The target is nitrogen regulation protein NR(I) from Planctomycetia, or possibly a single domain of it, and the binder is a helical miniprotein of 63 residues.

Target sequence: MNTPAVRKINVVVVDDDPAMKRLLEQMLLTNFGDSLNLWAFTDPHEAQQWMDQICCDLLISDIEMPEIDGMGMLIFAKRRNAWTQVIFLTGHSSWDRVTEAIENGASDFLLKPLDKSELIKLINQELERFVRWQTALRGKRAAAT

Starting binder: PPLEAALAELEAALERVFDRHPFDSPPAQILLRFLLRVYVQKGITPEQFEAALERVRERRRAA

The two are predicted to dock like this:
């Protein structure tokens, strides 16, 4: 009987609004601090530099940011790791941007203003997906003889 | 009234989704969840959302 150890999920958060970044960081650490590794940025360039150094499993990014917008972050993340799940923070009027993001491989979204229960539900879903993905990778390696 | 306008907007958005994506495709399913959350915040109940969805699907089958 196998009880495989699964590494902690690596989560990167990017939002150019410092108040939103702090809110997300606080909510994630308070509710999931022992279950994930978290890095939070207001500057998407710094986030990209960090993602070059670590395996990003989940990116939570504002969909509208100066210089590097959410689509730029999505493309960057997927080029590094195809399994990276990308979730966008979005407002009510972002339908066209959300449509484009989903069609280009974004995994889901969170509406602003952030609802704690929606965030917790979504992160639990992503943790479950991550565990299933890591378990499948271990099964494939074990089956390859 | 604001509710009738929101329902009309929802149905137009649903038509746009199905113009580009089959109902059972992953993009369509994610976009339906997005629309549900947006329009619930605008005062549409989940039951009204489902009814609007069914009206759009019926129109598309009849066409």

The site on the target includes a helix bearing Trp95, Val98, Thr99, Ile102 and Glu103, the loop before it around His92, and a strand carrying Asp108, Phe109 and Leu111. The binder faces it with its first two helices and the loop between them. All structures and effects on binding here are computed rather than measured, and they may be mistaken.

What happens with L35F, which puts an aromatic ring in the binder's second helix where Leu35 rests against the target's Trp95? Predicted binding is essentially unchanged, and the starting sequence remains the baseline. The phenylalanine cannot be placed reliably, so we cannot tell whether the two rings meet.

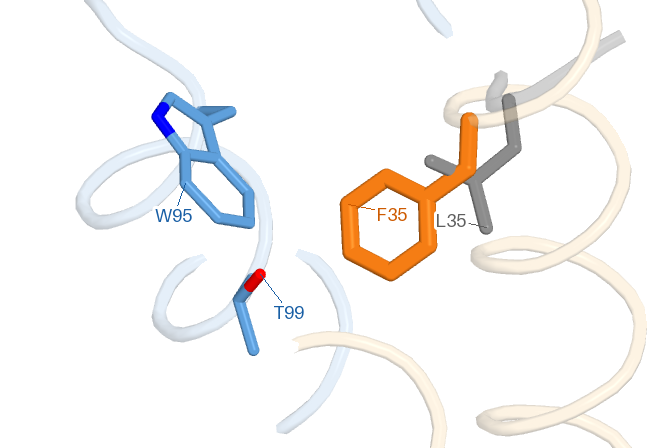
Close-up of L35F, with the old side chain in gray, the new one in orange, and the target's Trp95 and Thr99 in blue. Dashes in these pictures mark polar contacts in a single prediction; a bond that most other predictions lack is treated as absent in the text.

In the binder's first helix, Arg16 lies against the target's Trp95 and forms a salt bridge with Asp96. What does R16M do? The design scores level with the baseline and is not kept. Methionine loses the salt bridge and only grazes Trp95, which suggests that the arginine's contacts contribute little overall.

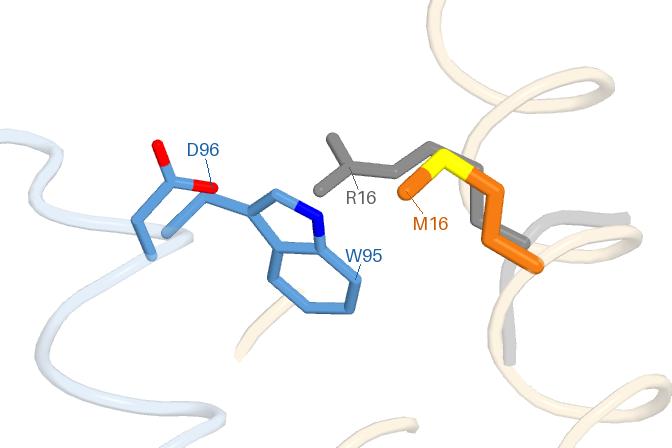
R16M beside the target's Trp95 and Asp96.

Suppose the same arginine becomes asparagine, R16N, while I30Y replaces a second-helix isoleucine that touches the target's Ile102. How does the pair fare? Predicted affinity falls. No dependable structure emerges to explain it, and either mutation could be responsible.

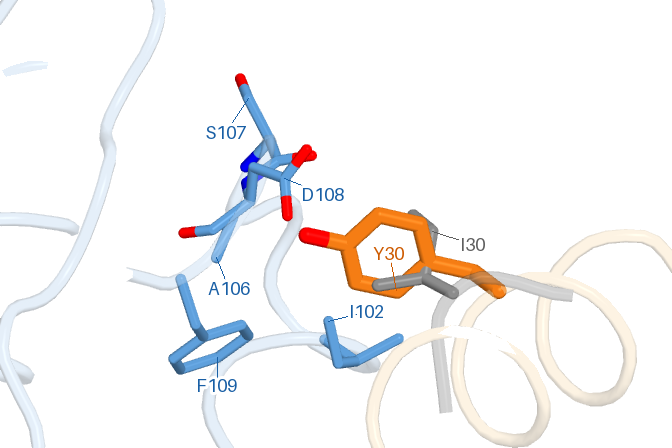
I30Y with the target's Ile102, Asp108 and Phe109.

Also in the second helix, Leu31 contacts the target's Trp95, Thr99 and Ile102, and Arg37 lies across the target's Phe109 and Leu111. What follows from L31Y with R37V? The combination is predicted to impair binding, and its geometry is uncertain. Tyrosine may crowd the target's helix, or valine may be too short to reach the strand, but this design cannot separate the two.

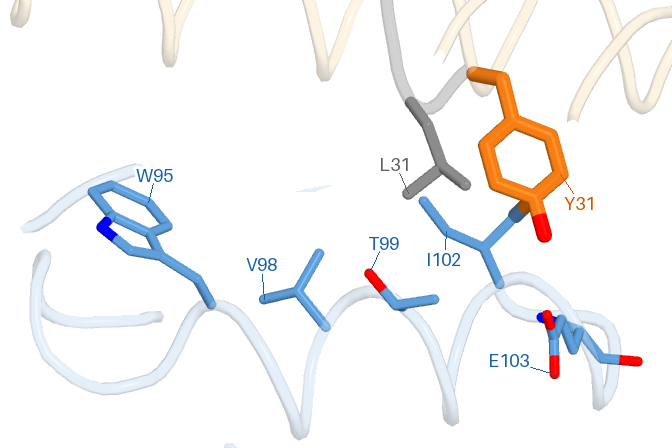
L31Y among the target's Trp95, Val98, Thr99, Ile102 and Glu103.

The binder's Phe34 sits among the target's Trp95, Val98 and Phe109. What if F34H gives it a different ring? This design scores below the baseline. The histidine's position is unresolved, though a smaller, more polar ring plausibly suits these hydrophobic neighbours less well.

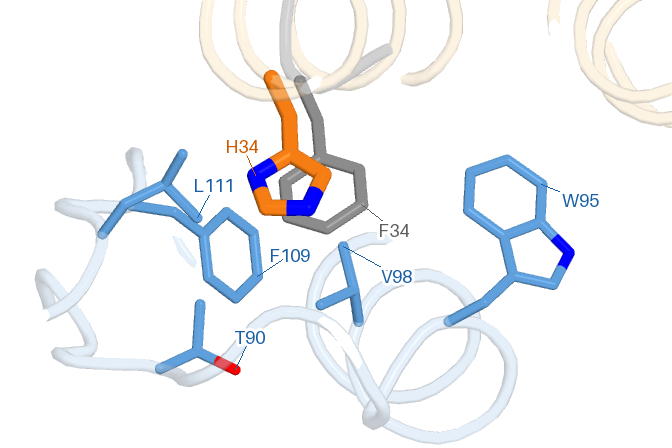
F34H with the target's Thr90, Trp95, Val98, Phe109 and Leu111.

What about adding a hydroxyl to that same phenylalanine, F34Y, together with F49Y at a third-helix position that has no steady contact with the target? Predicted affinity rises, and both mutations enter the baseline. Tyr34 keeps the packing against Trp95, Val98 and Phe109 and adds hydrogen bonds to the target's backbone at Gly91, Ser94 and Trp95. Tyrosine can cover a hydrophobic patch while satisfying polar backbone groups at its edge. That makes F34Y the likelier cause, although it is not tested apart from F49Y.

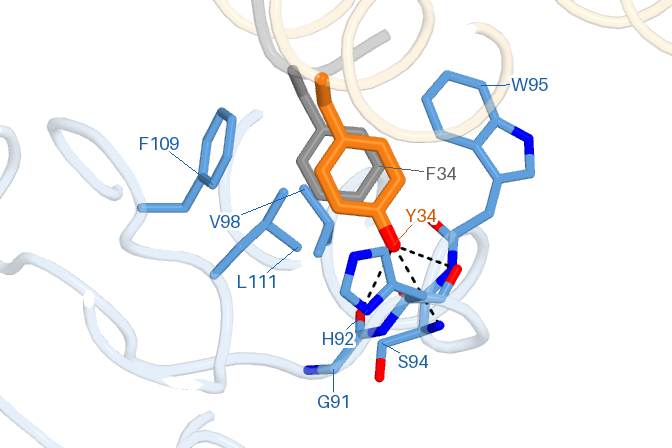
F34Y with target residues including Gly91, Ser94, Trp95, Val98 and Phe109.

Farther along the second helix, Gln41 touches the target's His92 and forms a hydrogen bond with it. What comes of trimming it with Q41A? Predicted binding is improved, and this design becomes the baseline. Alanine hardly reaches His92, so the contacts do not explain the gain. Perhaps fixing a flexible glutamine in place and stripping its water costs more than the hydrogen bond returns.

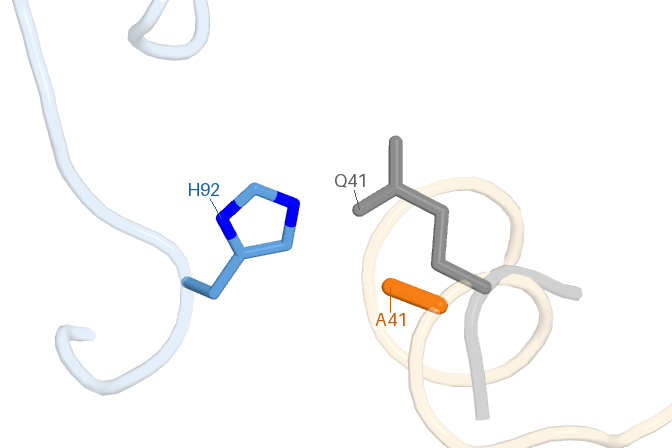
Q41A next to the target's His92.

In this baseline, the binder's Tyr34 contacts the target's Thr90, Trp95, Val98, Phe109 and Leu111, and bonds to the backbone of Gly91, His92, Ser94 and Trp95. What does Y34S, a hydroxyl without the ring, do here? Predicted affinity falls sharply, and the binder has no trustworthy placement. Serine is probably too small either to fill the space or to carry its hydroxyl to the loop.

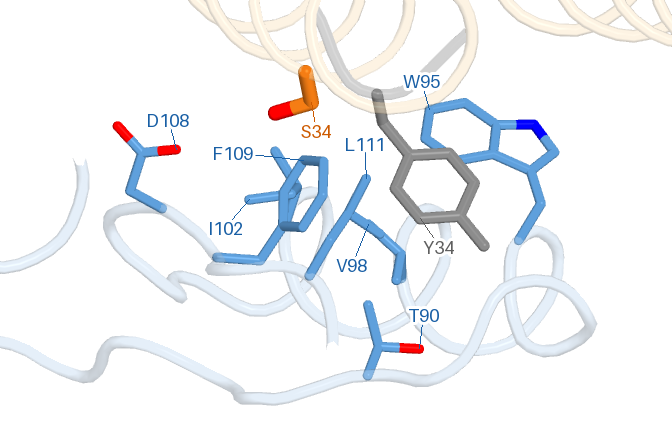
Y34S with target residues including Thr90, Trp95, Val98, Phe109 and Leu111.

The binder's Leu31 now touches Trp95, Val98, Thr99 and Ile102 on the target's helix. How does L31G compare? It scores far below the baseline, with no clear bound arrangement. Glycine removes the side chain and tends to destabilize helices, and both effects may matter. Alongside the earlier design containing tyrosine here, this hints that a medium-sized hydrophobic residue fits the space.

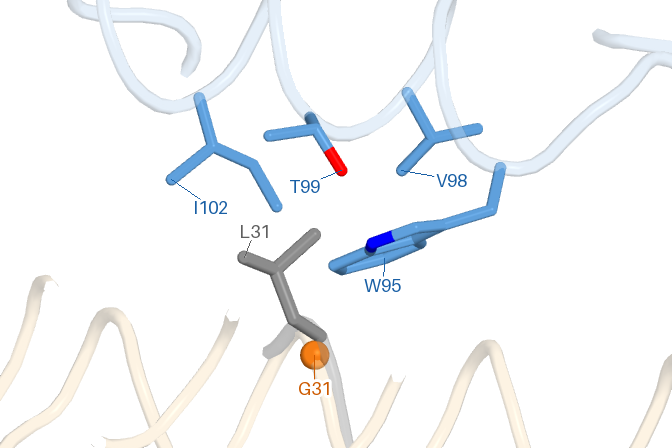
L31G facing the target's Trp95, Val98, Thr99 and Ile102.

Arg33, in the binder's second helix, forms a salt bridge with the target's Asp108 and leans on Phe109. What if R33W trades its charge for a large aromatic surface? The mutation is expected to reduce affinity greatly. The new contacts cannot be assigned with confidence, but tryptophan cannot form the salt bridge, and its bulk may fit poorly against the strand.

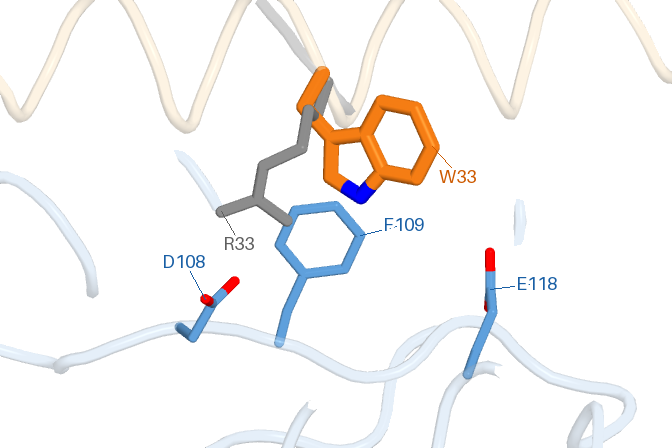
R33W with the target's Asp108, Phe109 and Glu118.

Now R33E reverses the charge at that position, while R16W replaces an arginine that only brushes the target's Trp95 in this baseline. Where does the balance lie? Predicted binding is reduced. The binder's Trp16 packs against the target's Trp95 and Thr99, and Glu33 still touches Phe109. However, the bridge to Asp108 is gone, as is one between the binder's Arg20 and the target's Glu103. Both designs that remove Arg33 lose ground, which suggests its positive charge matters, though R16W may share the blame here.

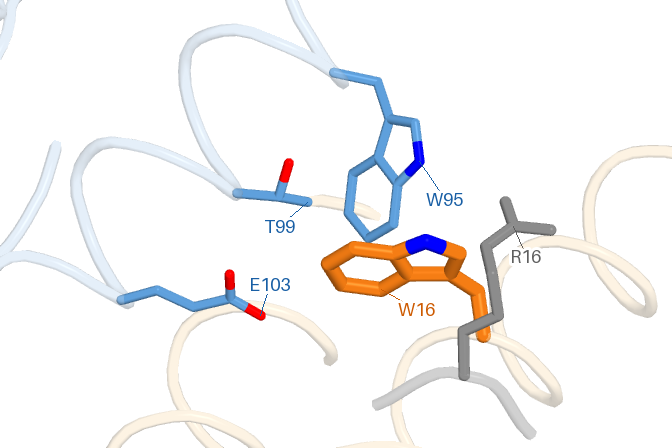
R16W with the target's Trp95, Thr99 and Glu103.

Return to the binder's Leu35, still resting on the target's Trp95. What is the effect of L35Y? It is predicted to impair binding. Tyrosine keeps the Trp95 contact and adds a hydrogen bond to the target's Thr99, and the binder's Glu9 now reaches Trp95 too. These additions do not account for the loss, and they show that more contacts need not mean higher predicted affinity.

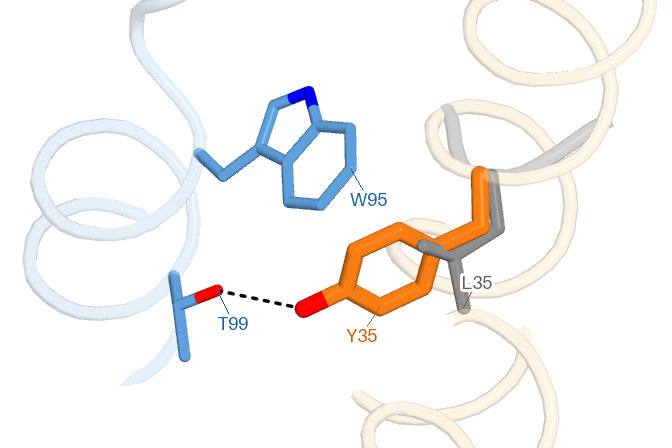
L35Y beside the target's Trp95 and Thr99.

And if L35Y comes with R16K, which keeps a positive charge where the binder's arginine skims Trp95? The pair scores below the baseline. Tyr35 again meets Trp95 and bonds to Thr99, Lys16 makes no lasting contact, and the binder's Tyr34 loses its hydrogen bond to the backbone of the target's Ser94. Since L35Y alone is unfavorable, it may be enough to explain this result.

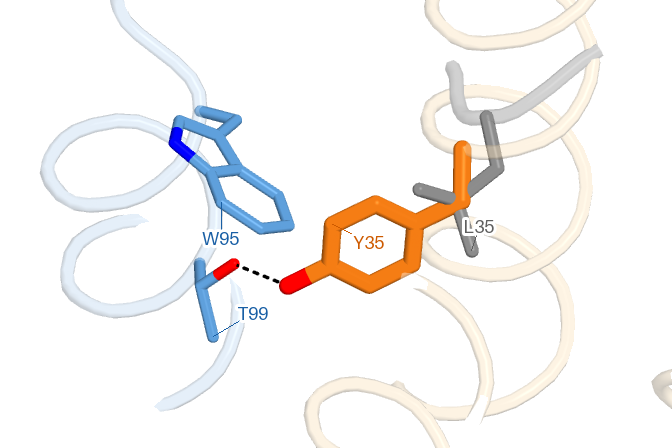
L35Y, in the design that also carries R16K, with the target's Trp95 and Thr99.

How does L35F, the first mutation we saw, behave when it replaces the leucine against Trp95 in the present baseline? This time predicted affinity falls. Phenylalanine contacts Trp95, and the binder's Ala41 settles against the target's His92, but the bond from Tyr34 to Ser94 is again lost. A larger ring may shift the fit around Tyr34, which the starting binder lacks. A mutation that is neutral in one background can be costly in another.

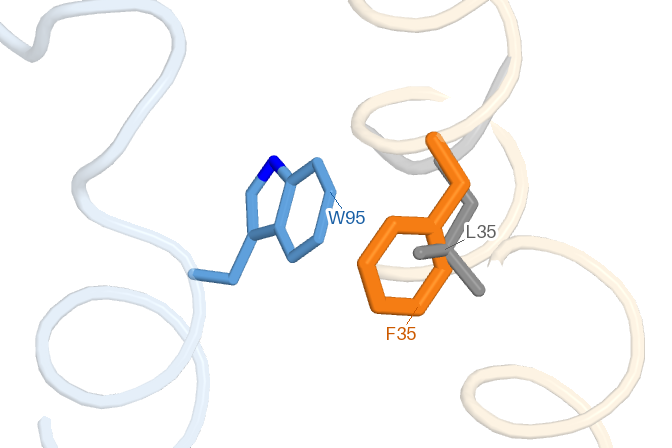
L35F against the target's Trp95.

The binder's last residue, Ala63, has no steady contact with the target. What does A63Q bring? Predicted binding is about the same, and the alanine stays. Glutamine finds no regular partner either, as one might expect for a chain end outside the interface.

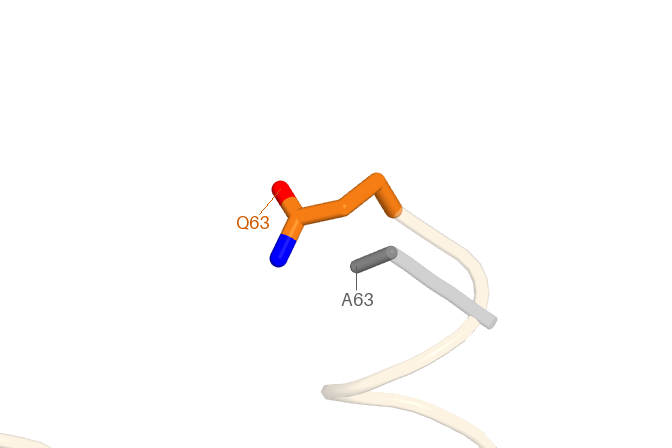
A63Q, with no target residue near enough to be drawn.

The binder's Arg37 currently lies on the target's Leu111 and forms a salt bridge with Glu118. Does it matter which basic residue sits here, as R37K asks? The swap is expected to enhance affinity, and it joins the baseline. Lysine keeps both interactions and also contacts the target's Phe109. Its slimmer chain may lie more easily over the hydrophobic strand while still bringing a charge to the glutamate.

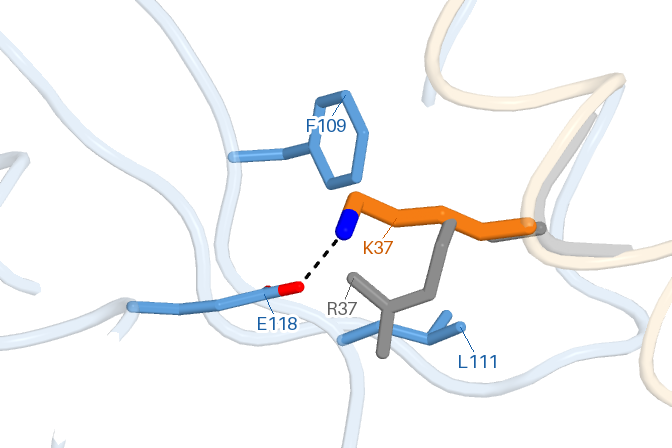
R37K with the target's Phe109, Leu111 and Glu118.

In the first helix, Arg20 packs against the target's Glu103 and pairs with its charge, while in the second, Val38 touches the target's His92. What happens with R20S and V38L together? Predicted binding is greatly reduced, and the complex cannot be modelled with confidence. Serine gives up the salt bridge and leucine may crowd the target's loop, but their shares of the loss are unknown.

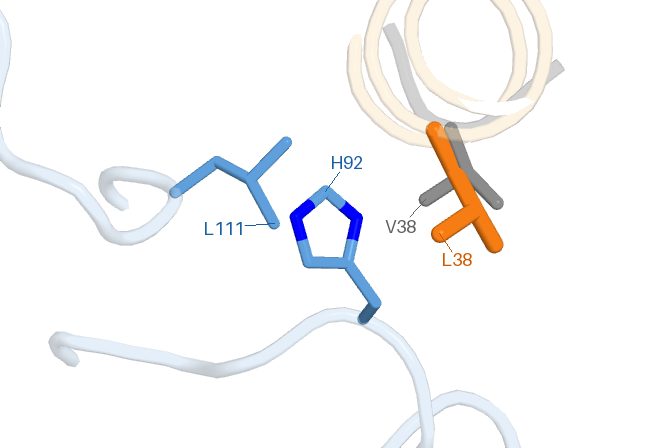
V38L near the target's His92 and Leu111.

On the binder's first helix, Ala13 touches the target's Trp95 and Arg16 makes only glancing contact with it. What do A13K and R16Q do together? They are predicted to improve binding, and both are kept. Lys13 lies against Trp95, while Gln16 packs against it and forms a hydrogen bond with it. Elsewhere, the binder's His21 loses its hydrogen bond to the target's Glu103, and Tyr34 loses its bond to the Trp95 backbone. Better coverage of the tryptophan may outweigh those losses, though neither mutation can be credited alone.

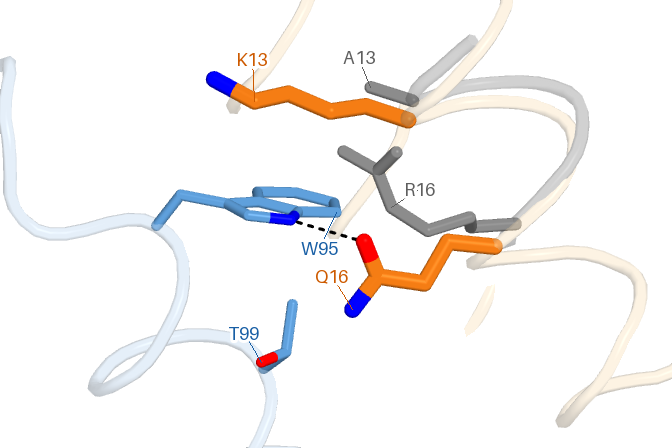
R16Q and A13K with the target's Trp95 and Thr99.

This design is the best overall. It carries A13K, R16Q, F34Y, R37K, Q41A and F49Y, scores far above the starting binder, and has a confidently predicted interface.

Final binder: PPLEAALAELEAKLEQVFDRHPFDSPPAQILLRYLLKVYVAKGITPEQYEAALERVRERRRAA

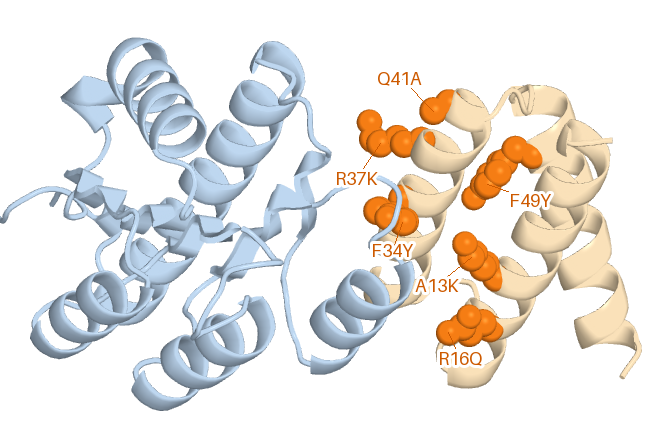
The whole final complex, with the target in pale blue, the binder in pale orange, and the side chains that differ from the start as orange spheres.

So what does this target want from a binder? The predictions favor a hydrophobic centre supplied by the second helix. Tyrosine suits position 34, with its ring among the target's Trp95, Val98, Phe109 and Leu111 and its hydroxyl able to reach the loop backbone. Around it, the favored side chains are aliphatic: Ile30, Leu31 and Leu35 against the target's helix, and Val38 against His92. A small alanine is preferred to glutamine at 41. From the first helix, Lys13, Gln16 and Val17 cover more of Trp95.

At the edges, the predictions favor positive charges opposite the target's acids: Arg20 with Glu103, Arg33 with Asp108, and Lys37 with Glu118. They argue against a small or strongly polar residue at 34, glycine at 31, tryptophan at 33, and aromatic rings at 35 in the improved background. Changes at 20, 30 and 38 lose ground only in pairs, so the case for preserving each of those residues is less certain.